Fitting a helical minibinder to a DUF4142 protein

A surface that mixes oily side chains with charges of both signs poses a chemical problem. Covering hydrocarbon is usually favourable, but covering a charge strips away its water, at a cost that a polar partner has to repay. The site here is such a surface, mostly helical, on a DUF4142 domain-containing protein from Hymenobacteraceae.

The target sequence: MTNKWIFTLGVAGILCSSTGCATLGIGTDGAPTGTGTGTETQSTKQADQAFVTSAASSGQLEVRLSEVALQKAVTVETREFSRIMVNHHSKANSELQSLARQQGLAYSTTLRAEHQAIFDRVSKLTGAAFEKAYATEMEAVHQQDVTLFQGASQGNLNVSLRGYAIKTLPVLQGHLRLATQLKNVLTK

The starting design, a three-helix minibinder of 65 residues: SEDERRIEYLAKALAELIRAHYIMGKDLELAARLEPALRELMANADRMPPEEVKRRLREMIREIQ

Co-folded model of the target and the binder:
């Protein structure tokens, strides 16, 4: 008897696959490739600041729009998704703010223009139109976040920000998978 | 079916929450308890009313958030 749900859960709920865990070596054997020299702290600081600015804006959009969704959702699926987004991204935002402060970097809760435009447009919708636009935009923003954090994980950021990106990336990838699935639930 | 797609979503949401706890090293005892509970629930889901499966999934999601 085949159970149609066994592949829905991926690796049967254990998400640290043997390949992933073994491959990581749990981060103990990589020579610090961050021994790059010749570039002054100034150029690294600029990359650090650019990452913080981008991640802060998307993180704020994700929280603010999901707070609207908690109030406007008409489906259980959208409401549960939005609650996950608020909980996870509020924590991630607070961690980023703390790291930025420790590194002497600016942290702002002001949305970039493109994020403000998304918020303004989507937050005015209601019902199914709201939920469909919300899921679509959350998928798009999480795809952008995954790209940003993939680059940051391998970039020339300071070690604290790179560690934050490495830790957060798999959580963002999970959010992206959920956003895609939410779109499928809402568009059928 | 509609119920199947919605159950699939909730099961994936719970799985992603459990994964996030393992990644973050947070509440590992809770994650370790809920992982087999999710697996057992889904193994029996075809023999349960869809609304009961959804209810159980929502309860576990709320517990781990």
């Amino acid at each position: 008897m085949t159970n149609k749900w066994i592949f829905t859960l991926g690796v049967a709920g254990i998400l640290c696959s043997s390949t992933g865990c073994a491959t990581l070596g749990i981060g103990t054997d990589g020579a610090p490739t961050g021994t790059g020299t010749g570039t002054e702290t100034q150029s690294t600081k600029q990359a650090d600041q650019a990452f913080v600015t981008s991640a802060a804006s998307s993180g704020q959009l994700e929280v603010r729009l999901s707070e609207v969704a908690l109030q406007k959702a008409v489906t259980v699926e959208t409401r549960e998704f939005s609650r996950i987004m608020v909980n996870h991204h509020s924590k991630a935002n607070s961690e980023l703010q703390s790291l930025a402060r420790q590194q002497g970097l600016a942290y702002s809760t002001t949305l970039r223009a493109e994020h403000q435009a998304i918020f303004d447009r989507v937050s005015k919708l209601t019902g199914a139109a709201f939920e469909k636009a919300y899921a679509t935009e959350m998928e798009a923003v999480h795809q952008q976040d995954v790209t940003l954090f993939q680059g940051a994980s391998q970039g020339n950021l300071n070690v604290s920000l790179r560690g934050y990106a490495i830790k957060t990336l798999p959580v963002l990838q999970g959010h992206l998978r959920l956003a895609t699935q939410l779109k499928n639930v809402l568009t059928k | 079916s509609e119920d199947e797609r919605r159950i699939e979503y909730l099961a994936k949401a719970l799985a992603e929450l459990i994964r996030a706890h393992y990644i973050m090293g947070k509440d590992l005892e809770l994650a370790a308890r809920l992982e087999p509970a999710l697996r057992e629930l889904m193994a029996n889901a075809d023999r349960m009313p869809p609304e009961e499966v959804k209810r159980r999934l929502r309860e576990m999601i709320r517990e781990i958030q």

All structures and binding changes here are computational predictions, not observations. Each candidate makes one mutation in the binder and is compared with the running best, initially the starting design.

Is tyrosine in place of Ile18 affinity-enhancing, affinity-reducing or neutral?

Prediction: strongly affinity-reducing. Ile18, in the binder's first helix, has no steady contact with the target, yet the tyrosine version cannot be placed with confidence. Lost contacts at this position don't explain that; perhaps the ring disturbs the binder's own packing.

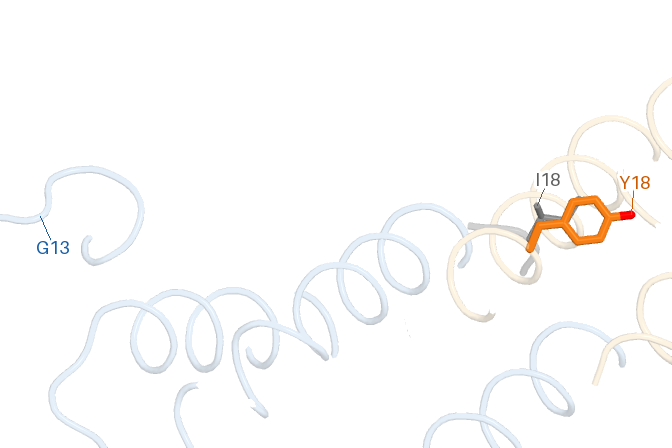
Tyrosine in place of Ile18 near target Gly13, with the old side chain gray, the new one orange and target residues blue. Dashes in these pictures mark polar contacts in a single prediction; the text follows the consensus of the predictions, so the two can differ.

How does glutamine in place of Ile61 alter recognition of the target?

Prediction: recognition worsens sharply. Ile61, in the third helix, only grazes target Glu80. Glutamine rests against it more fully, while binder Glu4 loses its packing against target Lys4. These small changes hardly account for the drop, which may reflect a need for hydrocarbon here to support the helix bundle.

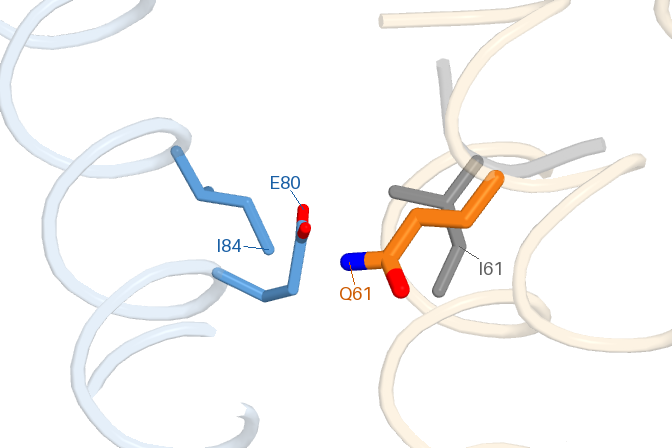
Glutamine in place of Ile61, with target Glu80 and Ile84.

Is tyrosine in place of Gln65 likely to hurt the interaction?

Prediction: yes, badly. Gln65, the binder's terminal residue, lies against target Arg83 and hydrogen-bonds to Asn87. Tyrosine touches both and adds Ile84, but the hydrogen bond goes, as does binder Glu4's packing against target Lys4. A broad, rigid ring may sit awkwardly here despite its extra reach.

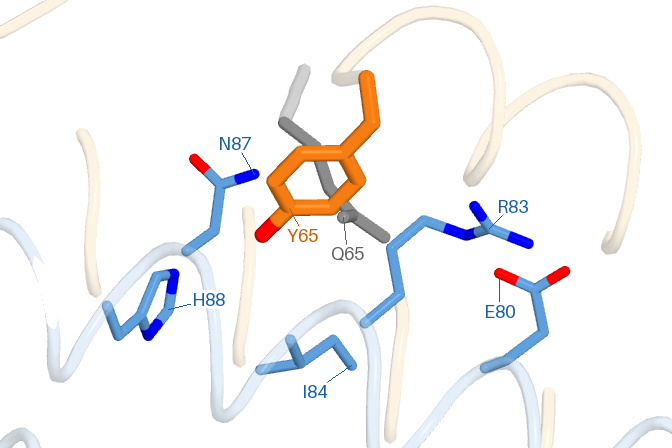
Tyrosine in place of Gln65, with target Glu80, Arg83, Ile84, Asn87 and His88.

With arginine in place of Ala13, would the binder hold the target more tightly or more loosely?

Prediction: much more loosely. Ala13 sits midway along the first helix, its methyl group against target Leu178. With arginine, no reliable binding pose emerges. A plausible reason is that a positive charge is pushed into oily surroundings where it cannot stay hydrated.

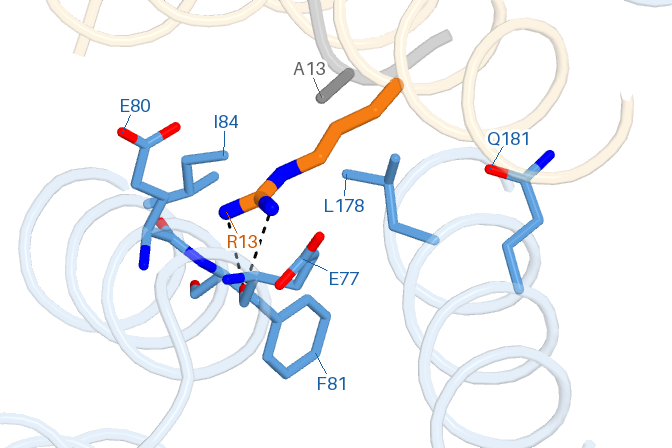
Arginine in place of Ala13, with target Glu77, Glu80, Phe81, Ile84, Leu178 and Gln181.

How should we categorise the effect of glutamate in place of Ala13 on affinity?

Prediction: strongly affinity-reducing. Alanine's contact with target Leu178 again gives way to an uncertain pose. Since both signs of charge fare poorly, the likely trouble is burying a charge at all, and the nearby target Glu80 could also repel this one.

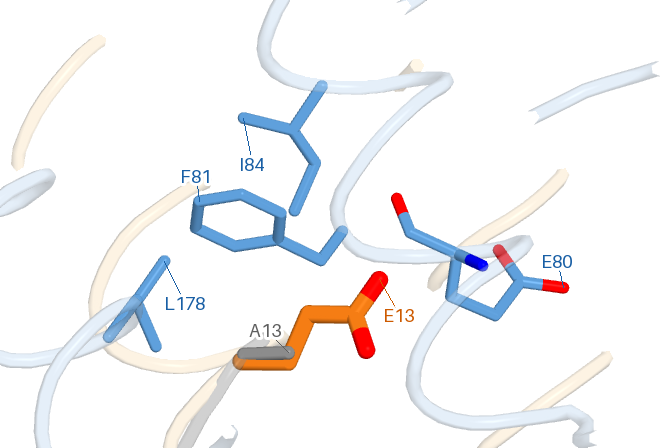
Glutamate in place of Ala13, with target Glu80, Phe81, Ile84 and Leu178.

What does leucine in place of Ala20 do to recognition?

Prediction: recognition is essentially unchanged. Further along the first helix, Ala20 brushes target His88 and Val171. Leucine settles against Val171, but binder Glu16 loses contact with target Gly174. The gain and loss may cancel, and the starting design remains the running best.

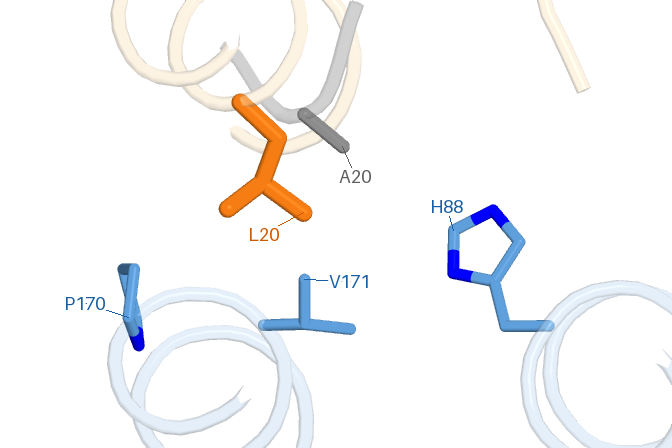
Leucine in place of Ala20, with target His88, Pro170 and Val171.

Should we expect threonine in place of Tyr9 to harm the interaction?

Prediction: yes, severely. From the first helix, Tyr9 spreads across target Glu77, Leu178, Gln181, Leu182 and Val185. The threonine version finds no convincing pose. Its short side chain presumably cannot cover this largely hydrophobic patch, and branching so near the backbone also suits helices poorly.

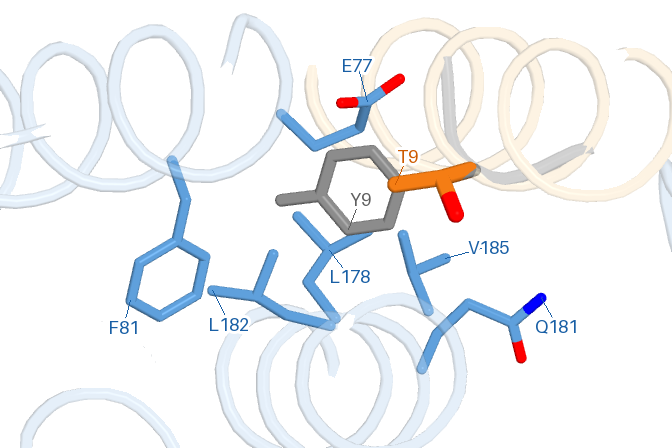
Threonine in place of Tyr9, laid onto the earlier design's pose, with target Glu77, Phe81, Leu178, Gln181, Leu182 and Val185.

Hypothetically, would tryptophan in place of Ala13 improve binding or weaken it?

Prediction: weaken it greatly. Where alanine meets target Leu178, tryptophan leaves the binder without a dependable pose. Charge cannot be the cause this time, so the large, inflexible double ring probably does not fit between the helices.

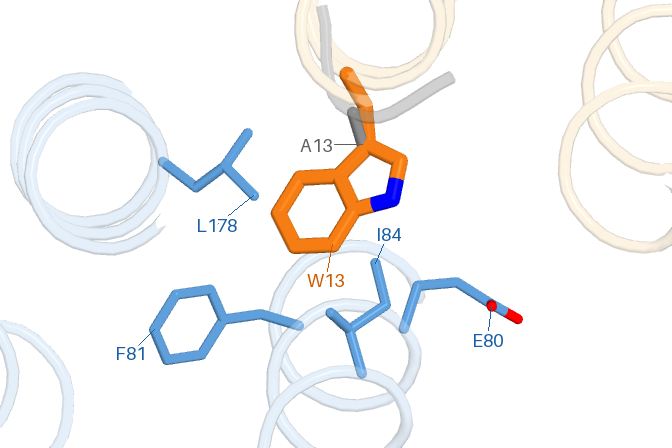
Tryptophan in place of Ala13, with target Glu80, Phe81, Ile84 and Leu178.

Does isoleucine in place of Arg62 raise affinity, lower it or leave it alone?

Prediction: roughly affinity-neutral. Arg62, in the third helix, forms a salt bridge with target Glu80 but also lies against the like-charged Arg83. Isoleucine keeps just a glancing contact with Glu80. Removing an attraction and a repulsion together may be an even trade, and the mutation is not kept.

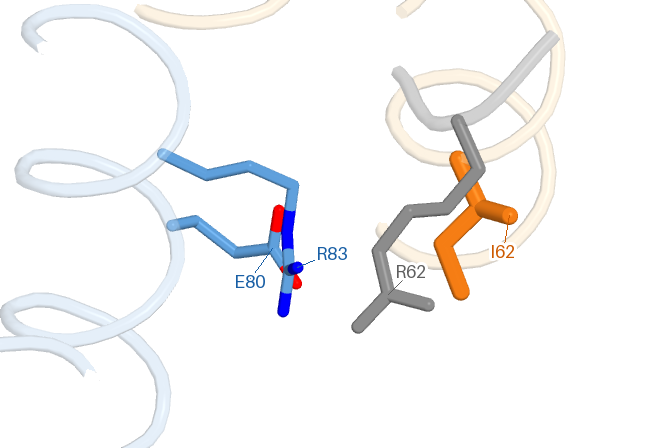
Isoleucine in place of Arg62, with target Glu80 and Arg83.

How does recognition change with glutamine in place of Glu16?

Prediction: it worsens greatly. Glu16, on the first helix, nestles against target Gly174 and Leu178 and forms a salt bridge with Arg177. Glutamine has nearly the same shape, yet the pose becomes uncertain. That points to the negative charge, which may also offset the repulsion between binder Arg19 and target Arg177.

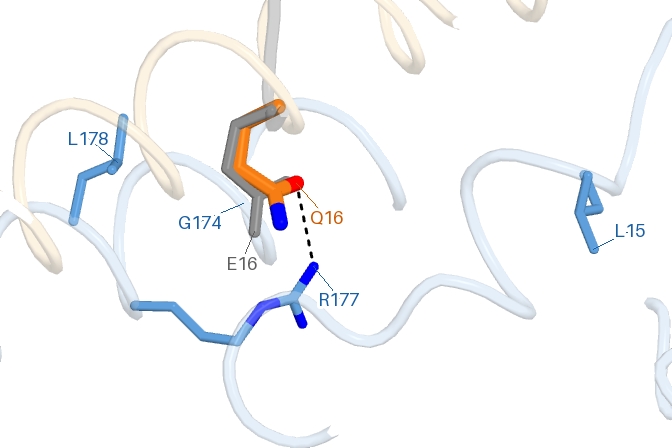
Glutamine in place of Glu16, with target Leu15, Gly174, Arg177 and Leu178.

Is leucine in place of Arg6 likely to damage the interaction?

Prediction: yes, considerably. Early in the first helix, Arg6 lies along target Glu77 and Val185 and pairs its charge with Glu77. Leucine scarcely reaches Glu77 and misses Val185. A new contact between binder Ile18 and target Ile14 apparently cannot make up for the lost reach and salt bridge.

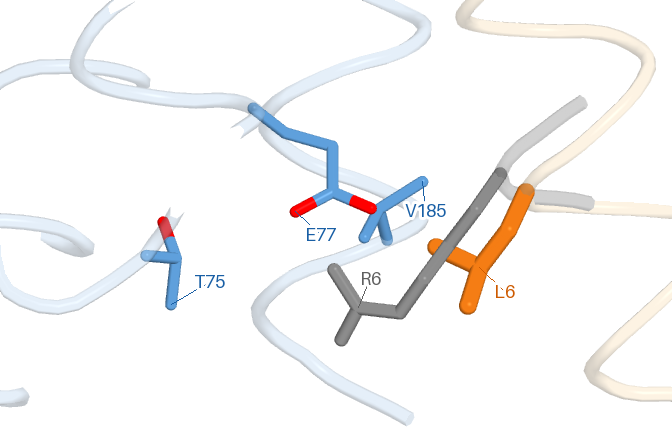
Leucine in place of Arg6, with target Thr75, Glu77 and Val185.

Would the binder be better or worse with leucine in place of Tyr9?

Prediction: far worse. Leucine is hydrophobic and comfortable in a helix, but like threonine it yields no trustworthy pose. Oiliness alone seems insufficient: spanning the target from Glu77 to Leu182 and Val185 may take tyrosine's length and flat face.

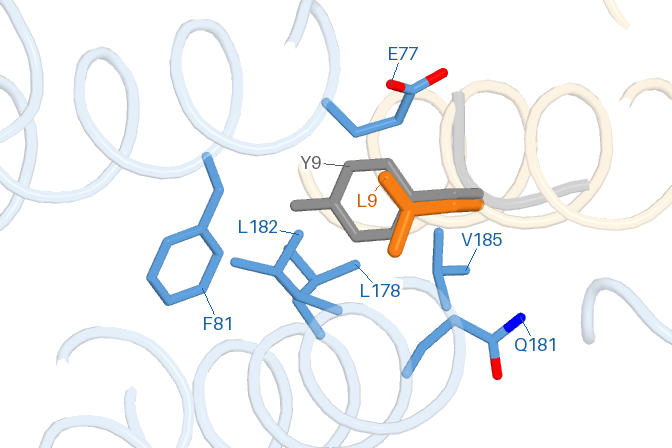
Leucine in place of Tyr9, with target Glu77, Phe81, Leu178, Gln181, Leu182 and Val185.

Is leucine in place of Gln65 affinity-enhancing, affinity-reducing or neutral?

Prediction: affinity-enhancing. Leucine gives up the hydrogen bond to target Asn87 but stays against it and Arg83, and adds Ile84. Elsewhere, binder Leu10 gains contact with target Glu80, and binder Met24 with target Val171. Tyrosine at position 65 touches the same residues as leucine, so the difference probably lies in how well a compact, nonpolar side chain fits. This candidate becomes the running best.

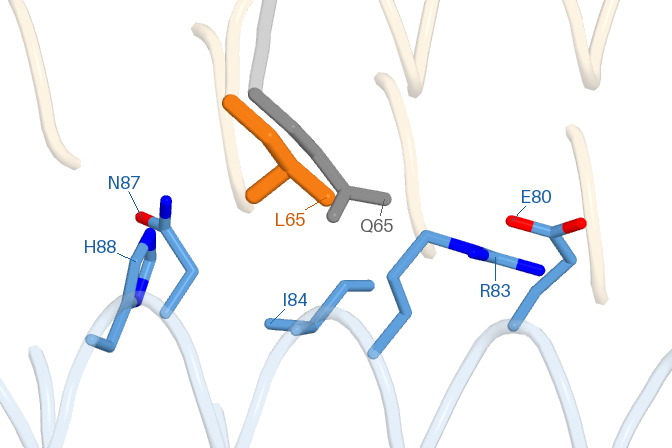
Leucine in place of Gln65, with target Glu80, Arg83, Ile84, Asn87 and His88.

With Leu65 carried forward, how does methionine in place of Ala13 alter recognition?

Prediction: recognition improves. Methionine keeps alanine's contact with target Leu178 and extends to Glu80, Phe81 and Ile84. Binder Tyr9 loses a contact with target Phe81 but gains a hydrogen bond to the backbone of Leu178. Slender, flexible and uncharged, methionine seems able to fill a space that suits neither charged side chains nor tryptophan. It joins Leu65 in the new running best.

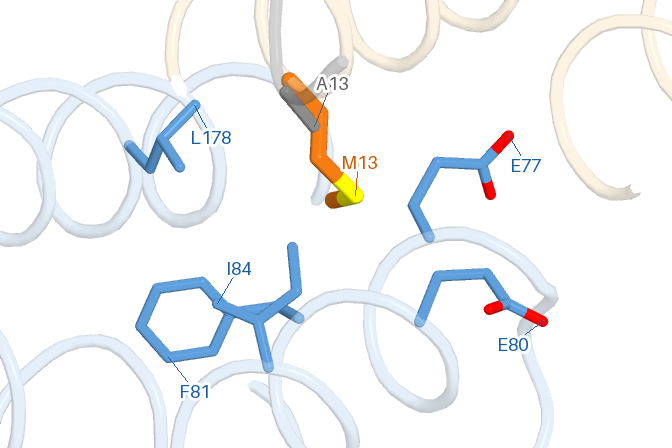
Methionine in place of Ala13, with target Glu77, Glu80, Phe81, Ile84 and Leu178.

With Met13 and Leu65 present, is tyrosine in place of Arg6 likely to hurt the interaction?

Prediction: yes, badly. Tyrosine touches target Val76 and Glu77, but the salt bridge and the Val185 contact disappear. The pose shifts, parting binder Leu10, Arg39 and Arg58 from target Glu77, Leu9 and Val76, respectively. Together with the leucine result, this suggests that the position needs arginine's charge and flexible reach. Arg6 stays.

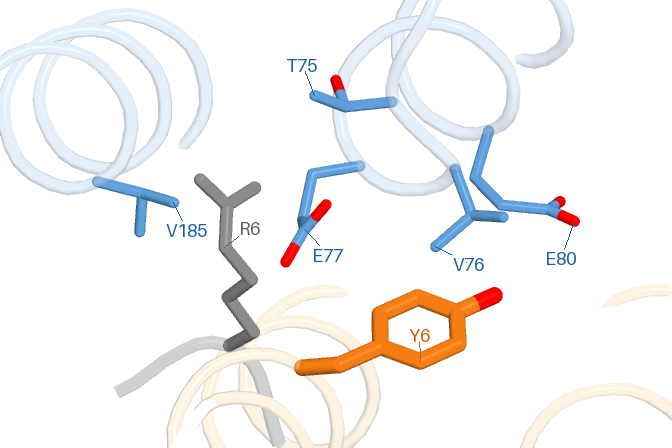
Tyrosine in place of Arg6, with target Thr75, Val76, Glu77, Glu80 and Val185.

The best design overall carries methionine in place of Ala13 and leucine in place of Gln65. It is predicted to bind far better than the starting design, with a confidently modelled interface.

Its sequence: SEDERRIEYLAKMLAELIRAHYIMGKDLELAARLEPALRELMANADRMPPEEVKRRLREMIREIL

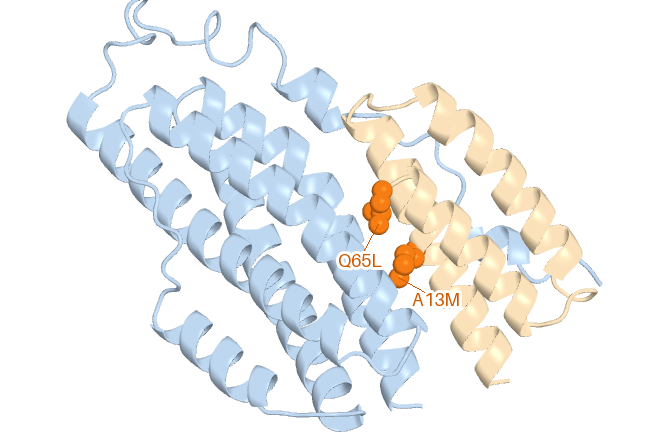
The final complex, with the target pale blue, the binder pale orange and the side chains that differ from the start as orange spheres.

The predictions favour a first helix that lays well-fitted side chains over the target's hydrophobic patch. Binder position 9 prefers tyrosine's broad ring against target Leu178, Leu182 and Val185, while position 13 prefers a flexible, nonpolar chain like methionine among Phe81, Ile84 and Leu178. At the binder's far end, leucine at position 65 also covers target Ile84. Flanking the patch, the favoured charges are binder Arg6 opposite target Glu77 and binder Glu16 opposite target Arg177.

Binder positions 20 and 62 look more forgiving, though each is tested with only one alternative. The predictions argue against shrinking Tyr9, putting a charge or tryptophan at 13, removing the charge at 6 or 16, placing tyrosine at 18 or 65, and making Ile61 polar. Above all, they favour hydrophobic side chains of the right shape, with the salt bridges on either side left intact.